# Designing a minibinder against Regenerating islet-derived protein 4

Our target is Regenerating islet-derived protein 4: MASKGVRLLLLLSWVAGPEVLSDILRPSCAPGWFYYRSHCYGYFRKLRNWSHAELECQSYGNGSHLASVLNQKEASVISKYITGYQRNLPVWIGLHDPQKKQLWQWTDGSTNLYRRWNPRTKSEARHCAEMNPKDKFLTWNKNGCANRQHFLCKYKT

Our starting binder is this: MPDFVDLIYDPEEDEVFVHYFDPAKGAPVFEPLSEKAGAKRAFFERLVAEARRRAGDGRALRYRVDLRRQ

A model of the two together, with the target as the first chain:
């Protein structure tokens, strides 16, 4: 695939210096996580209720929580990454209603007002948010927090 | 230089996502090609063009490029 000219351009475009060595000694992301725009994301295909998923995200350190989704570009990256696994099951995110008053907040403390509720989602007894597999994870459903779902963790580097 | 690059085409957004290990990050990177700049962007654009030529009319949505085998 790569021609000699392309290989030379690759070598010239990759910085090899103290920054590279420092990054090797202190990886930006936990093993198995992916990097995007100064954040690390871990997608876990194991079944946890919302609270246990949040605790598991926190256990990976670095201030990790169930993921906030704060803009359309971030949502698109997450959507495309998860759909590549070809599983169409819901994924917990960090949006929840802990006081059961429909006052939704991100567990990572983000105050951003970006919301993508599925217009058909039901609110009764549903105080945790999951990404909706039926629209490639671009909208969110409310669900009972005791349901066991896959989950997405996120932290800032 | 990464060992492998996955190129994922999204026809709905007309966007290519790149997935590869970045030694400067010590981590796999997953991001749209349109967000890359400079020589790295040019490099991935050439990989996409070559992958599309090998697929004929460009029907493949995913390619893995093995940079070790050159």

Every structure and outcome here is computed rather than measured, with the effect of each sequence change inferred from a prediction of the interface.

## The binder's second and third strands

We begin with two substitutions in the binder, Phe17Trp and Lys25Met. Phe17, on the second strand, rests against the target's Val77 and Lys80. Lys25, in a loop, hydrogen bonds with target Ser28 and lies against target Tyr35. Following these changes, the target is predicted to be bound far worse than by the starting design. No reliable complex emerges. Tryptophan may be too bulky, or the lysine's polar tip may be missed.

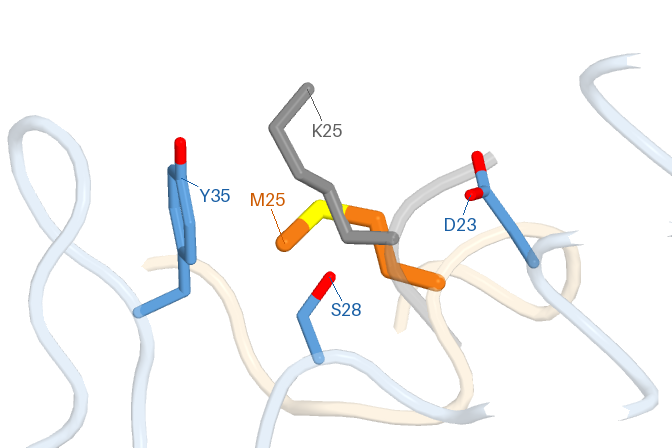
Lys25Met near target Asp23, Ser28 and Tyr35, with the old side chain gray, the new one orange and target residues blue. These views use one predicted model apiece and draw its polar contacts as dashes; the discussion ignores those that don't recur across predictions.

Next come Gly26Ile and Arg54Glu. Gly26, on the third strand, just grazes target Pro27, while Arg54, in the helix, has no lasting contact. Against the best design so far, predicted binding is far worse, and the placement becomes uncertain. A branched side chain may not fit where glycine sat, though the charge reversal could also matter.

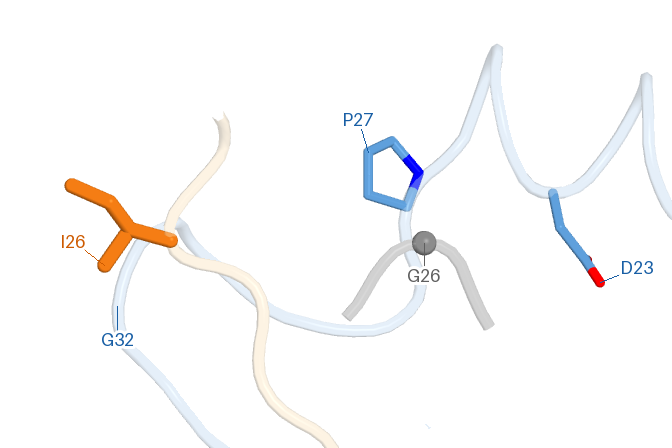
Gly26Ile beside target Asp23, Pro27 and Gly32.

Now take Ala27Trp, Glu31Trp and Lys40Trp. Ala27 and Glu31, on the third strand, touch target Cys29 and Tyr36 respectively, and the helix's Lys40 touches target Trp14. If these go in, the predicted verdict is a large impairment. With no dependable structure to inspect, we can only suspect that so many big rings crowd the interface.

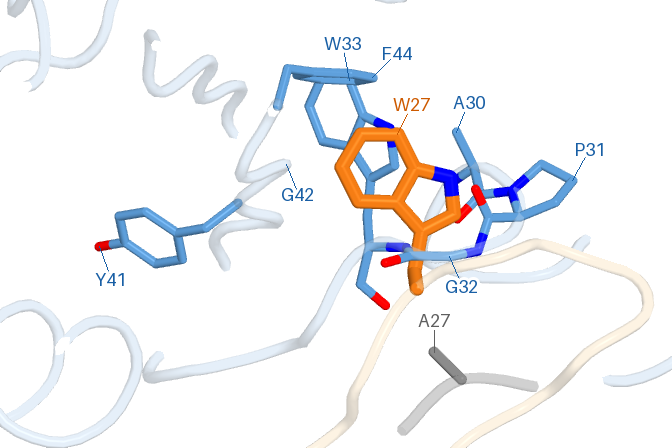
Ala27Trp with target residues including Pro31, Trp33 and Tyr41.

Our next candidate combines Phe30Tyr, Lys40Ile and Leu47Phe. Phe30 nestles among the target's Phe34, Val77, Lys80 and Tyr81, and its backbone pairs with target Tyr35. Lys40 lies on target Trp14, and Leu47 makes no regular contact. We expect the target to be bound far worse, and get no trustworthy pose. Burying a hydroxyl in that largely nonpolar pocket could be costly, but either helix substitution may share the blame.

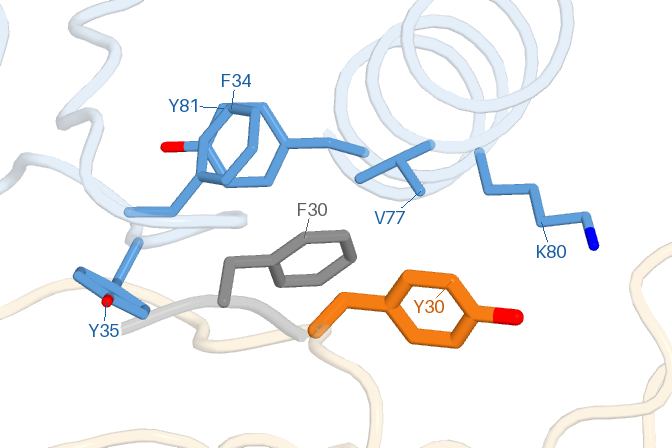
Phe30Tyr among target Phe34, Tyr35, Val77, Lys80 and Tyr81.

Ile8Val and Phe30Ala both shorten a side chain. Ile8, on the first strand, has no settled contact, whereas Phe30 fills the pocket we just met. Beside the best design so far, this pair is predicted to bind far worse, again without a clear placement. Alanine would leave the pocket mostly empty, which seems the likelier cause.

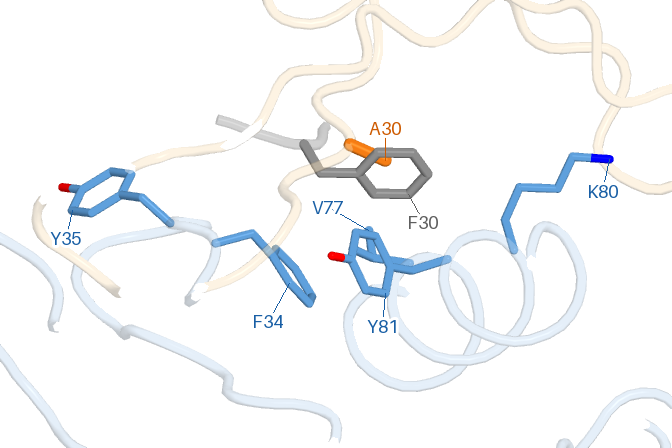
Phe30Ala among target Phe34, Tyr35, Val77, Lys80 and Tyr81.

Consider Tyr9Ala, Pro28Glu and Ala37Glu. Pro28, on the third strand, makes a backbone hydrogen bond with target Tyr35. Tyr9, on the first strand, and Ala37, in a loop, have no consistent target contact. With these introduced, the predicted verdict is a large improvement, and we carry all three forward.

Glu28 keeps the backbone bond, Ala9 brushes target Lys80, and Glu37 stays free of the target. These contacts hardly explain the gain. Proline sits awkwardly in strands, so replacing it may ease the pairing, but we cannot single it out.

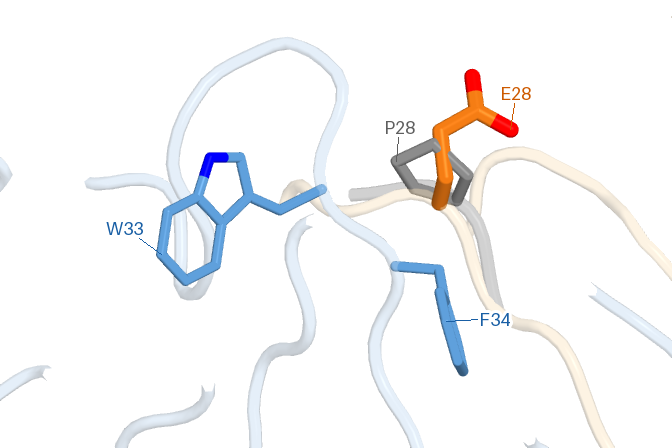
Pro28Glu beside target Trp33 and Phe34.

## The binder's loops and their neighbors

We turn to Glu12Ala, Glu13Tyr and Phe44Lys. Glu12 forms a salt bridge with target Lys136, Glu13 hydrogen bonds to target Ser76, and the helix's Phe44 skims target Trp14. After these changes, the target is predicted to be bound far worse than by the best design so far. The model finds no convincing complex. Removing two acids and adding a lysine may suit the target's nearby positive charges poorly.

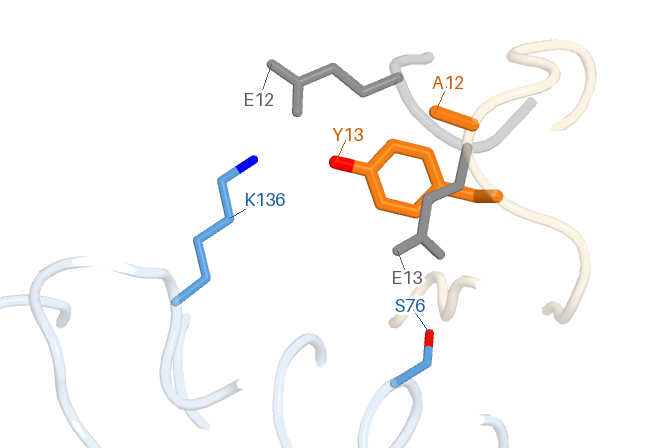
Glu13Tyr and Glu12Ala near target Ser76 and Lys136.

Here are Met1Val, Lys25Tyr and Phe43Ile. Met1, at the binder's tip, touches target Leu10 and Leu11, and Phe43, in the helix, also meets that Leu10. Lys25 still engages target Ser28 and Tyr35. The comparison gives far worse predicted binding and no reliable pose. Shorter hydrophobic side chains may fail to reach the leucines, or a rigid ring may not suit position 25.

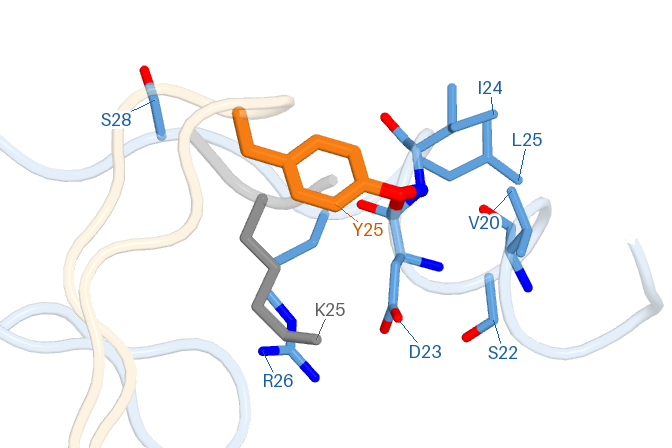
Lys25Tyr with target residues including Asp23, Ile24, Arg26 and Ser28.

Now we try Lys25Arg, Ala39Glu and Ala60Leu. Lys25 has those same partners, the helix's Ala39 lightly touches target Ser13, and Ala60, in a loop, has no stable contact. If we make these substitutions, the predicted verdict is essentially no change, so none is kept. Arg25 preserves the lysine's contacts and adds a hydrogen bond to target Tyr35, while Glu39 and Leu60 do not engage. Arginine seems tolerated, plausibly because it too is long and positive.

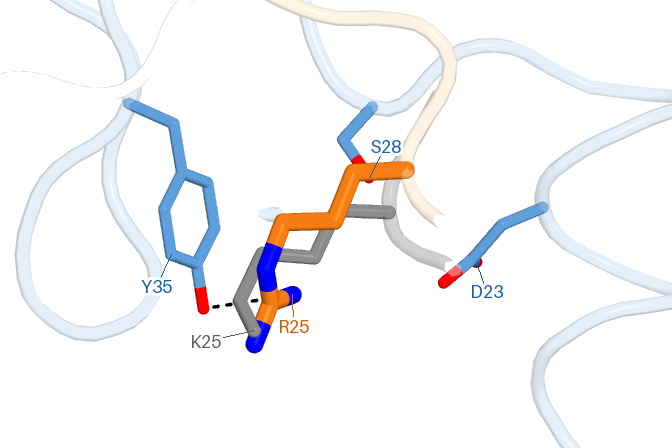
Lys25Arg near target Asp23, Ser28 and Tyr35.

Another candidate joins Ala9Tyr, Phe17Tyr and Lys25Arg. Ala9 brushes target Lys80, Phe17 rests on target Val77 and Lys80, and Lys25 meets target Ser28 and Tyr35. The target is expected to be bound about as well as by the best design so far, which stays. Tyr9 loses its slight contact, Tyr17 packs as phenylalanine did, and Arg25 hydrogen bonds to target Tyr35 but lets go of Ser28. Gains and losses may cancel.

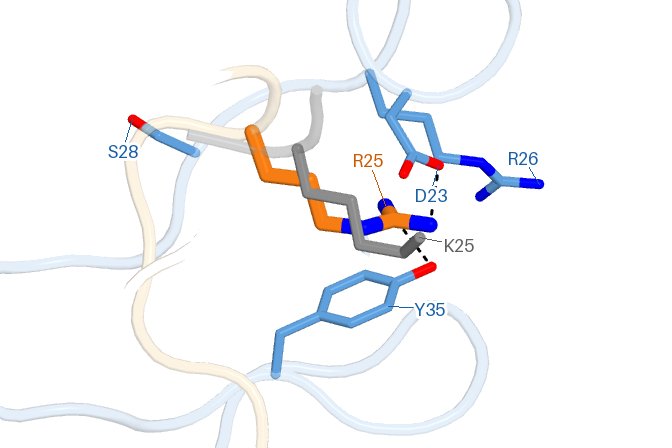
Lys25Arg near target Asp23, Arg26, Ser28 and Tyr35.

Next are Glu35Leu, Glu50Phe and Arg68Met. Glu35, in the loop after the third strand, packs against and hydrogen bonds to target Tyr36, and forms a salt bridge with target Arg37. Glu50 and Arg68 only graze target Met1 and Arg7, respectively. Relative to the best design so far, predicted binding is far worse, with an uncertain placement. Leucine can make neither of Glu35's polar bonds, which is my leading suspicion.

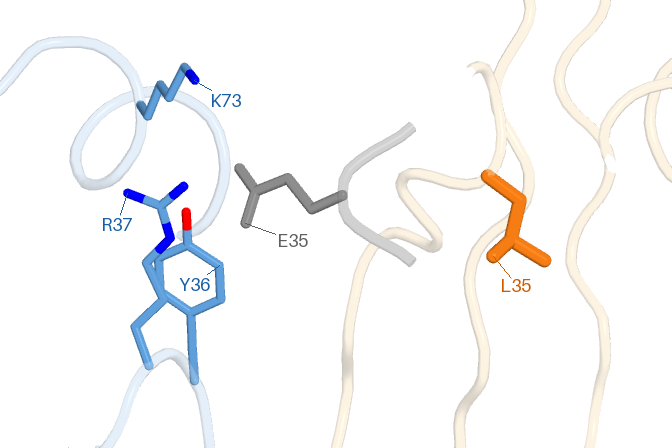
Glu35Leu near target Tyr36, Arg37 and Lys73.

Take Lys25Tyr, Lys40Arg and Gln70Asn. Lys25 holds target Ser28 and Tyr35, Lys40 leans on target Trp14, and the terminal Gln70 now has no persistent contact. With these in place, the predicted verdict is a large impairment.

Tyr25 shifts to the target's Asp23, Ile24 and Arg26, hydrogen bonding to the backbone of the first two. Arg40 keeps target Trp14 and adds a salt bridge to Asp23, and Asn70 brushes target Arg7. Yet position 25 has abandoned its original partners, and binder Ala24 leaves target Val20. Apparently the new contacts do not make up for the old.

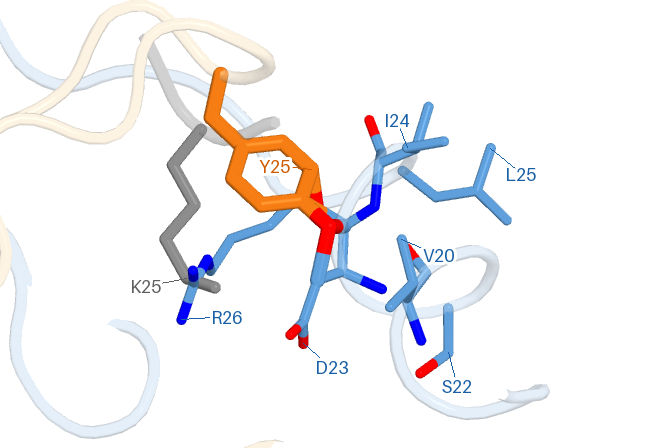
Lys25Tyr with target residues including Val20, Asp23, Ile24 and Arg26.

Then we have Gly26His, Glu31Ala and Glu35Gly. Gly26 now skims target Asp23, Pro27, Ser28 and Cys29. Both glutamates touch target Tyr36, and Glu35 also pairs with target Arg37. Following these substitutions, the target is predicted to be bound far worse, and no clear complex forms in the model. Histidine may crowd a close approach, while trimming the glutamates would strip away their side-chain contacts.

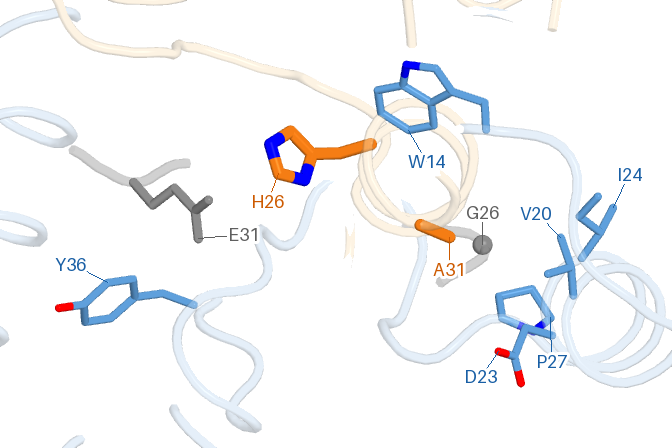
Gly26His and Glu31Ala with target residues including Asp23, Pro27 and Tyr36.

This candidate carries Ala24Thr, Glu35Leu and Lys40Val. Ala24, in a loop, sits against target Val20, Glu35 bonds with target Tyr36 and Arg37, and Lys40 covers target Trp14. Set against the best design so far, it is predicted to bind far worse and has no dependable pose. Seeing Leu35 in another setback strengthens the case for the acid, although valine may also be too short at 40.

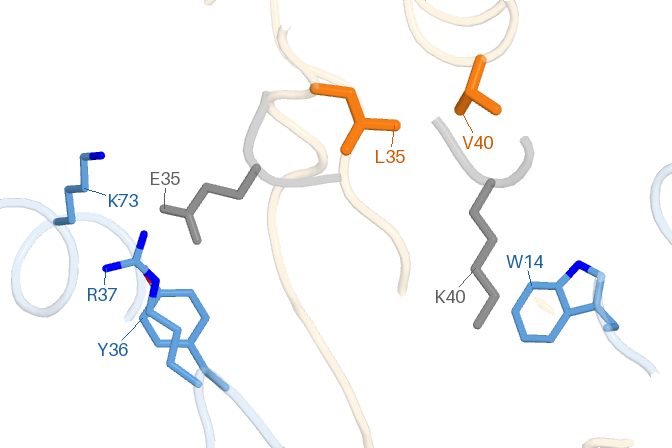
Lys40Val and Glu35Leu near target Trp14, Tyr36, Arg37 and Lys73.

## Around the target's Val77 and Lys80

Now Phe17Tyr and Lys25Arg appear by themselves. Phe17 starts on target Val77 and Lys80, and Lys25 on target Ser28 and Tyr35. If this pair is introduced, the predicted verdict is an improvement, and we keep both.

Tyr17 retains its packing. Arg25 trades the bonds with target Ser28 for one to Tyr35, and binder Ala24 releases target Val20. We cannot divide the credit, but the earlier candidate with this pair differed only in having Tyr9, and merely tied. So alanine appears preferable at 9, though the contacts say little about why.

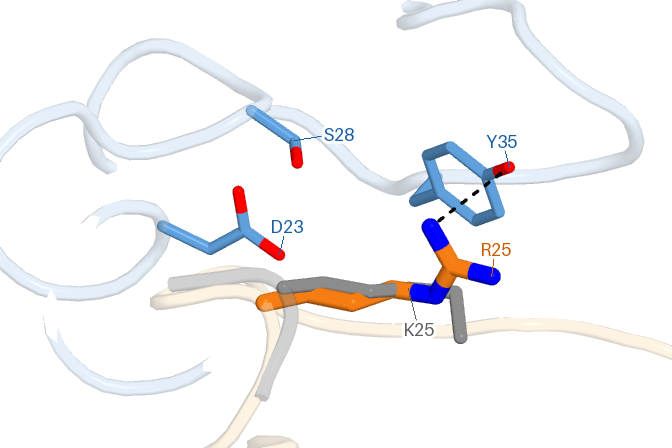
Lys25Arg beside target Asp23, Ser28 and Tyr35.

We move to Pro2Glu, Phe30His and Glu35Pro. Pro2 lies on target Trp14, Phe30 occupies its pocket beside target Val77, and Glu35 holds target Tyr36 and Arg37. After these substitutions, we expect the target to be bound far worse than by the best design so far. No credible pose results. Each change could hurt, since two nonpolar contacts turn polar and a salt bridge loses its acid.

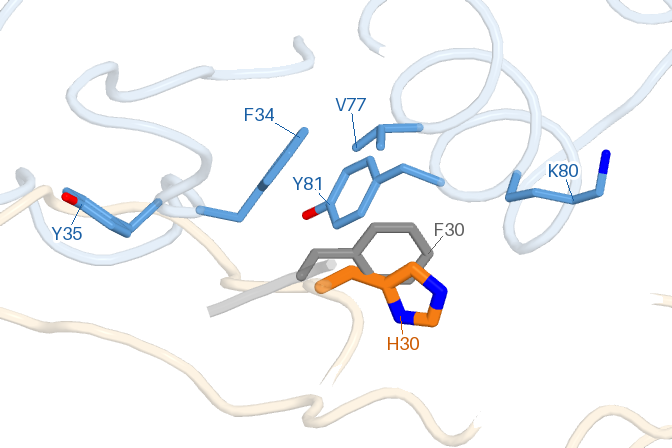
Phe30His among target Phe34, Tyr35, Val77, Lys80 and Tyr81.

Consider Asp10Met, Ala39Glu and Tyr63Glu. Asp10, in a loop, packs against target Lys80 and forms a salt bridge with it. Ala39 grazes target Ser13, and Tyr63, on the fourth strand, has no sustained contact. Compared with the best design so far, predicted binding is better, and all three are kept.

Met10 gives up the salt bridge but still lies against the lysine, and neither new glutamate engages the target. Elsewhere, binder Asp6 gains a hydrogen bond to target Tyr85 and binder Ile8 settles on target Gly84 and Tyr85, while binder Pro32 leaves target Val77. A small shift may bring the first strand into play, though no single substitution can claim it.

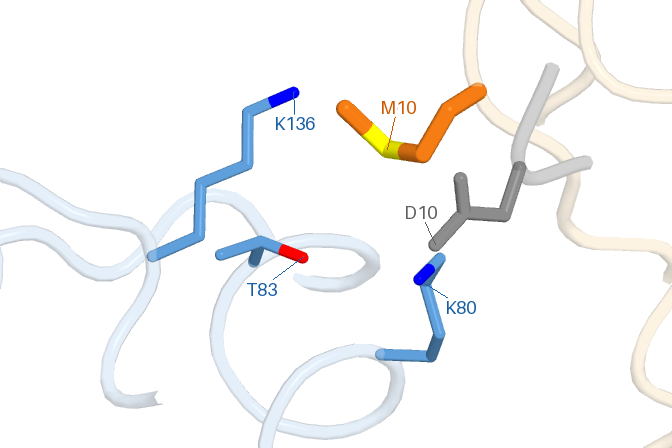
Asp10Met near target Lys80, Thr83 and Lys136.

## The whole interface

That candidate is the best overall, with a confidently modelled interface and far better predicted binding than the start. It carries Tyr9Ala, Asp10Met, Phe17Tyr, Lys25Arg, Pro28Glu, Ala37Glu, Ala39Glu and Tyr63Glu.

Its sequence is: MPDFVDLIAMPEEDEVYVHYFDPARGAEVFEPLSEKEGEKRAFFERLVAEARRRAGDGRALRERVDLRRQ

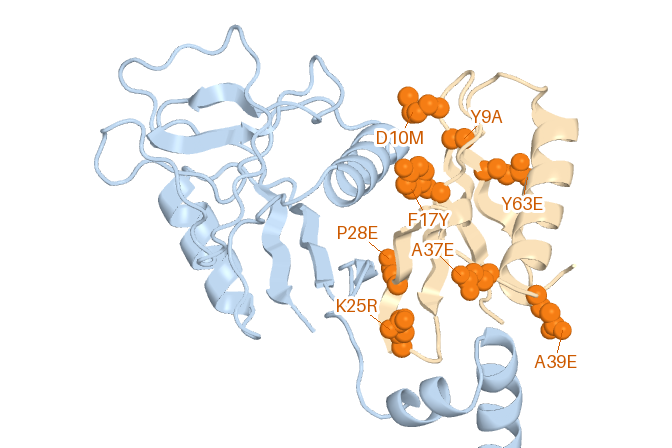
The final complex, with the target pale blue, the binder pale orange and side chains that differ from the start as orange spheres.

So what does this target want? The predictions favor a binder strand whose positions 28 and 30 pair with the backbone of target Tyr35, with Phe30 in the pocket of target Phe34, Val77, Lys80 and Tyr81. They favor an acid at binder 35 for target Tyr36 and Arg37, and a long, positive side chain at 25 against target Tyr35.

Around target Lys80, the preferred binder has tyrosine at 17, methionine at 10, a small residue at 9 and Glu13 supplying a salt bridge. Its Asp6, Ile8 and His19 gather around target Tyr85, while its Pro2 and Lys40 cover target Trp14.

The predictions argue against bulk at binder 26 and 27, tyrosine at 25, and replacing Phe30, Glu35 or Lys40. Because substitutions always came in groups, treat these preferences as inferences to test one at a time.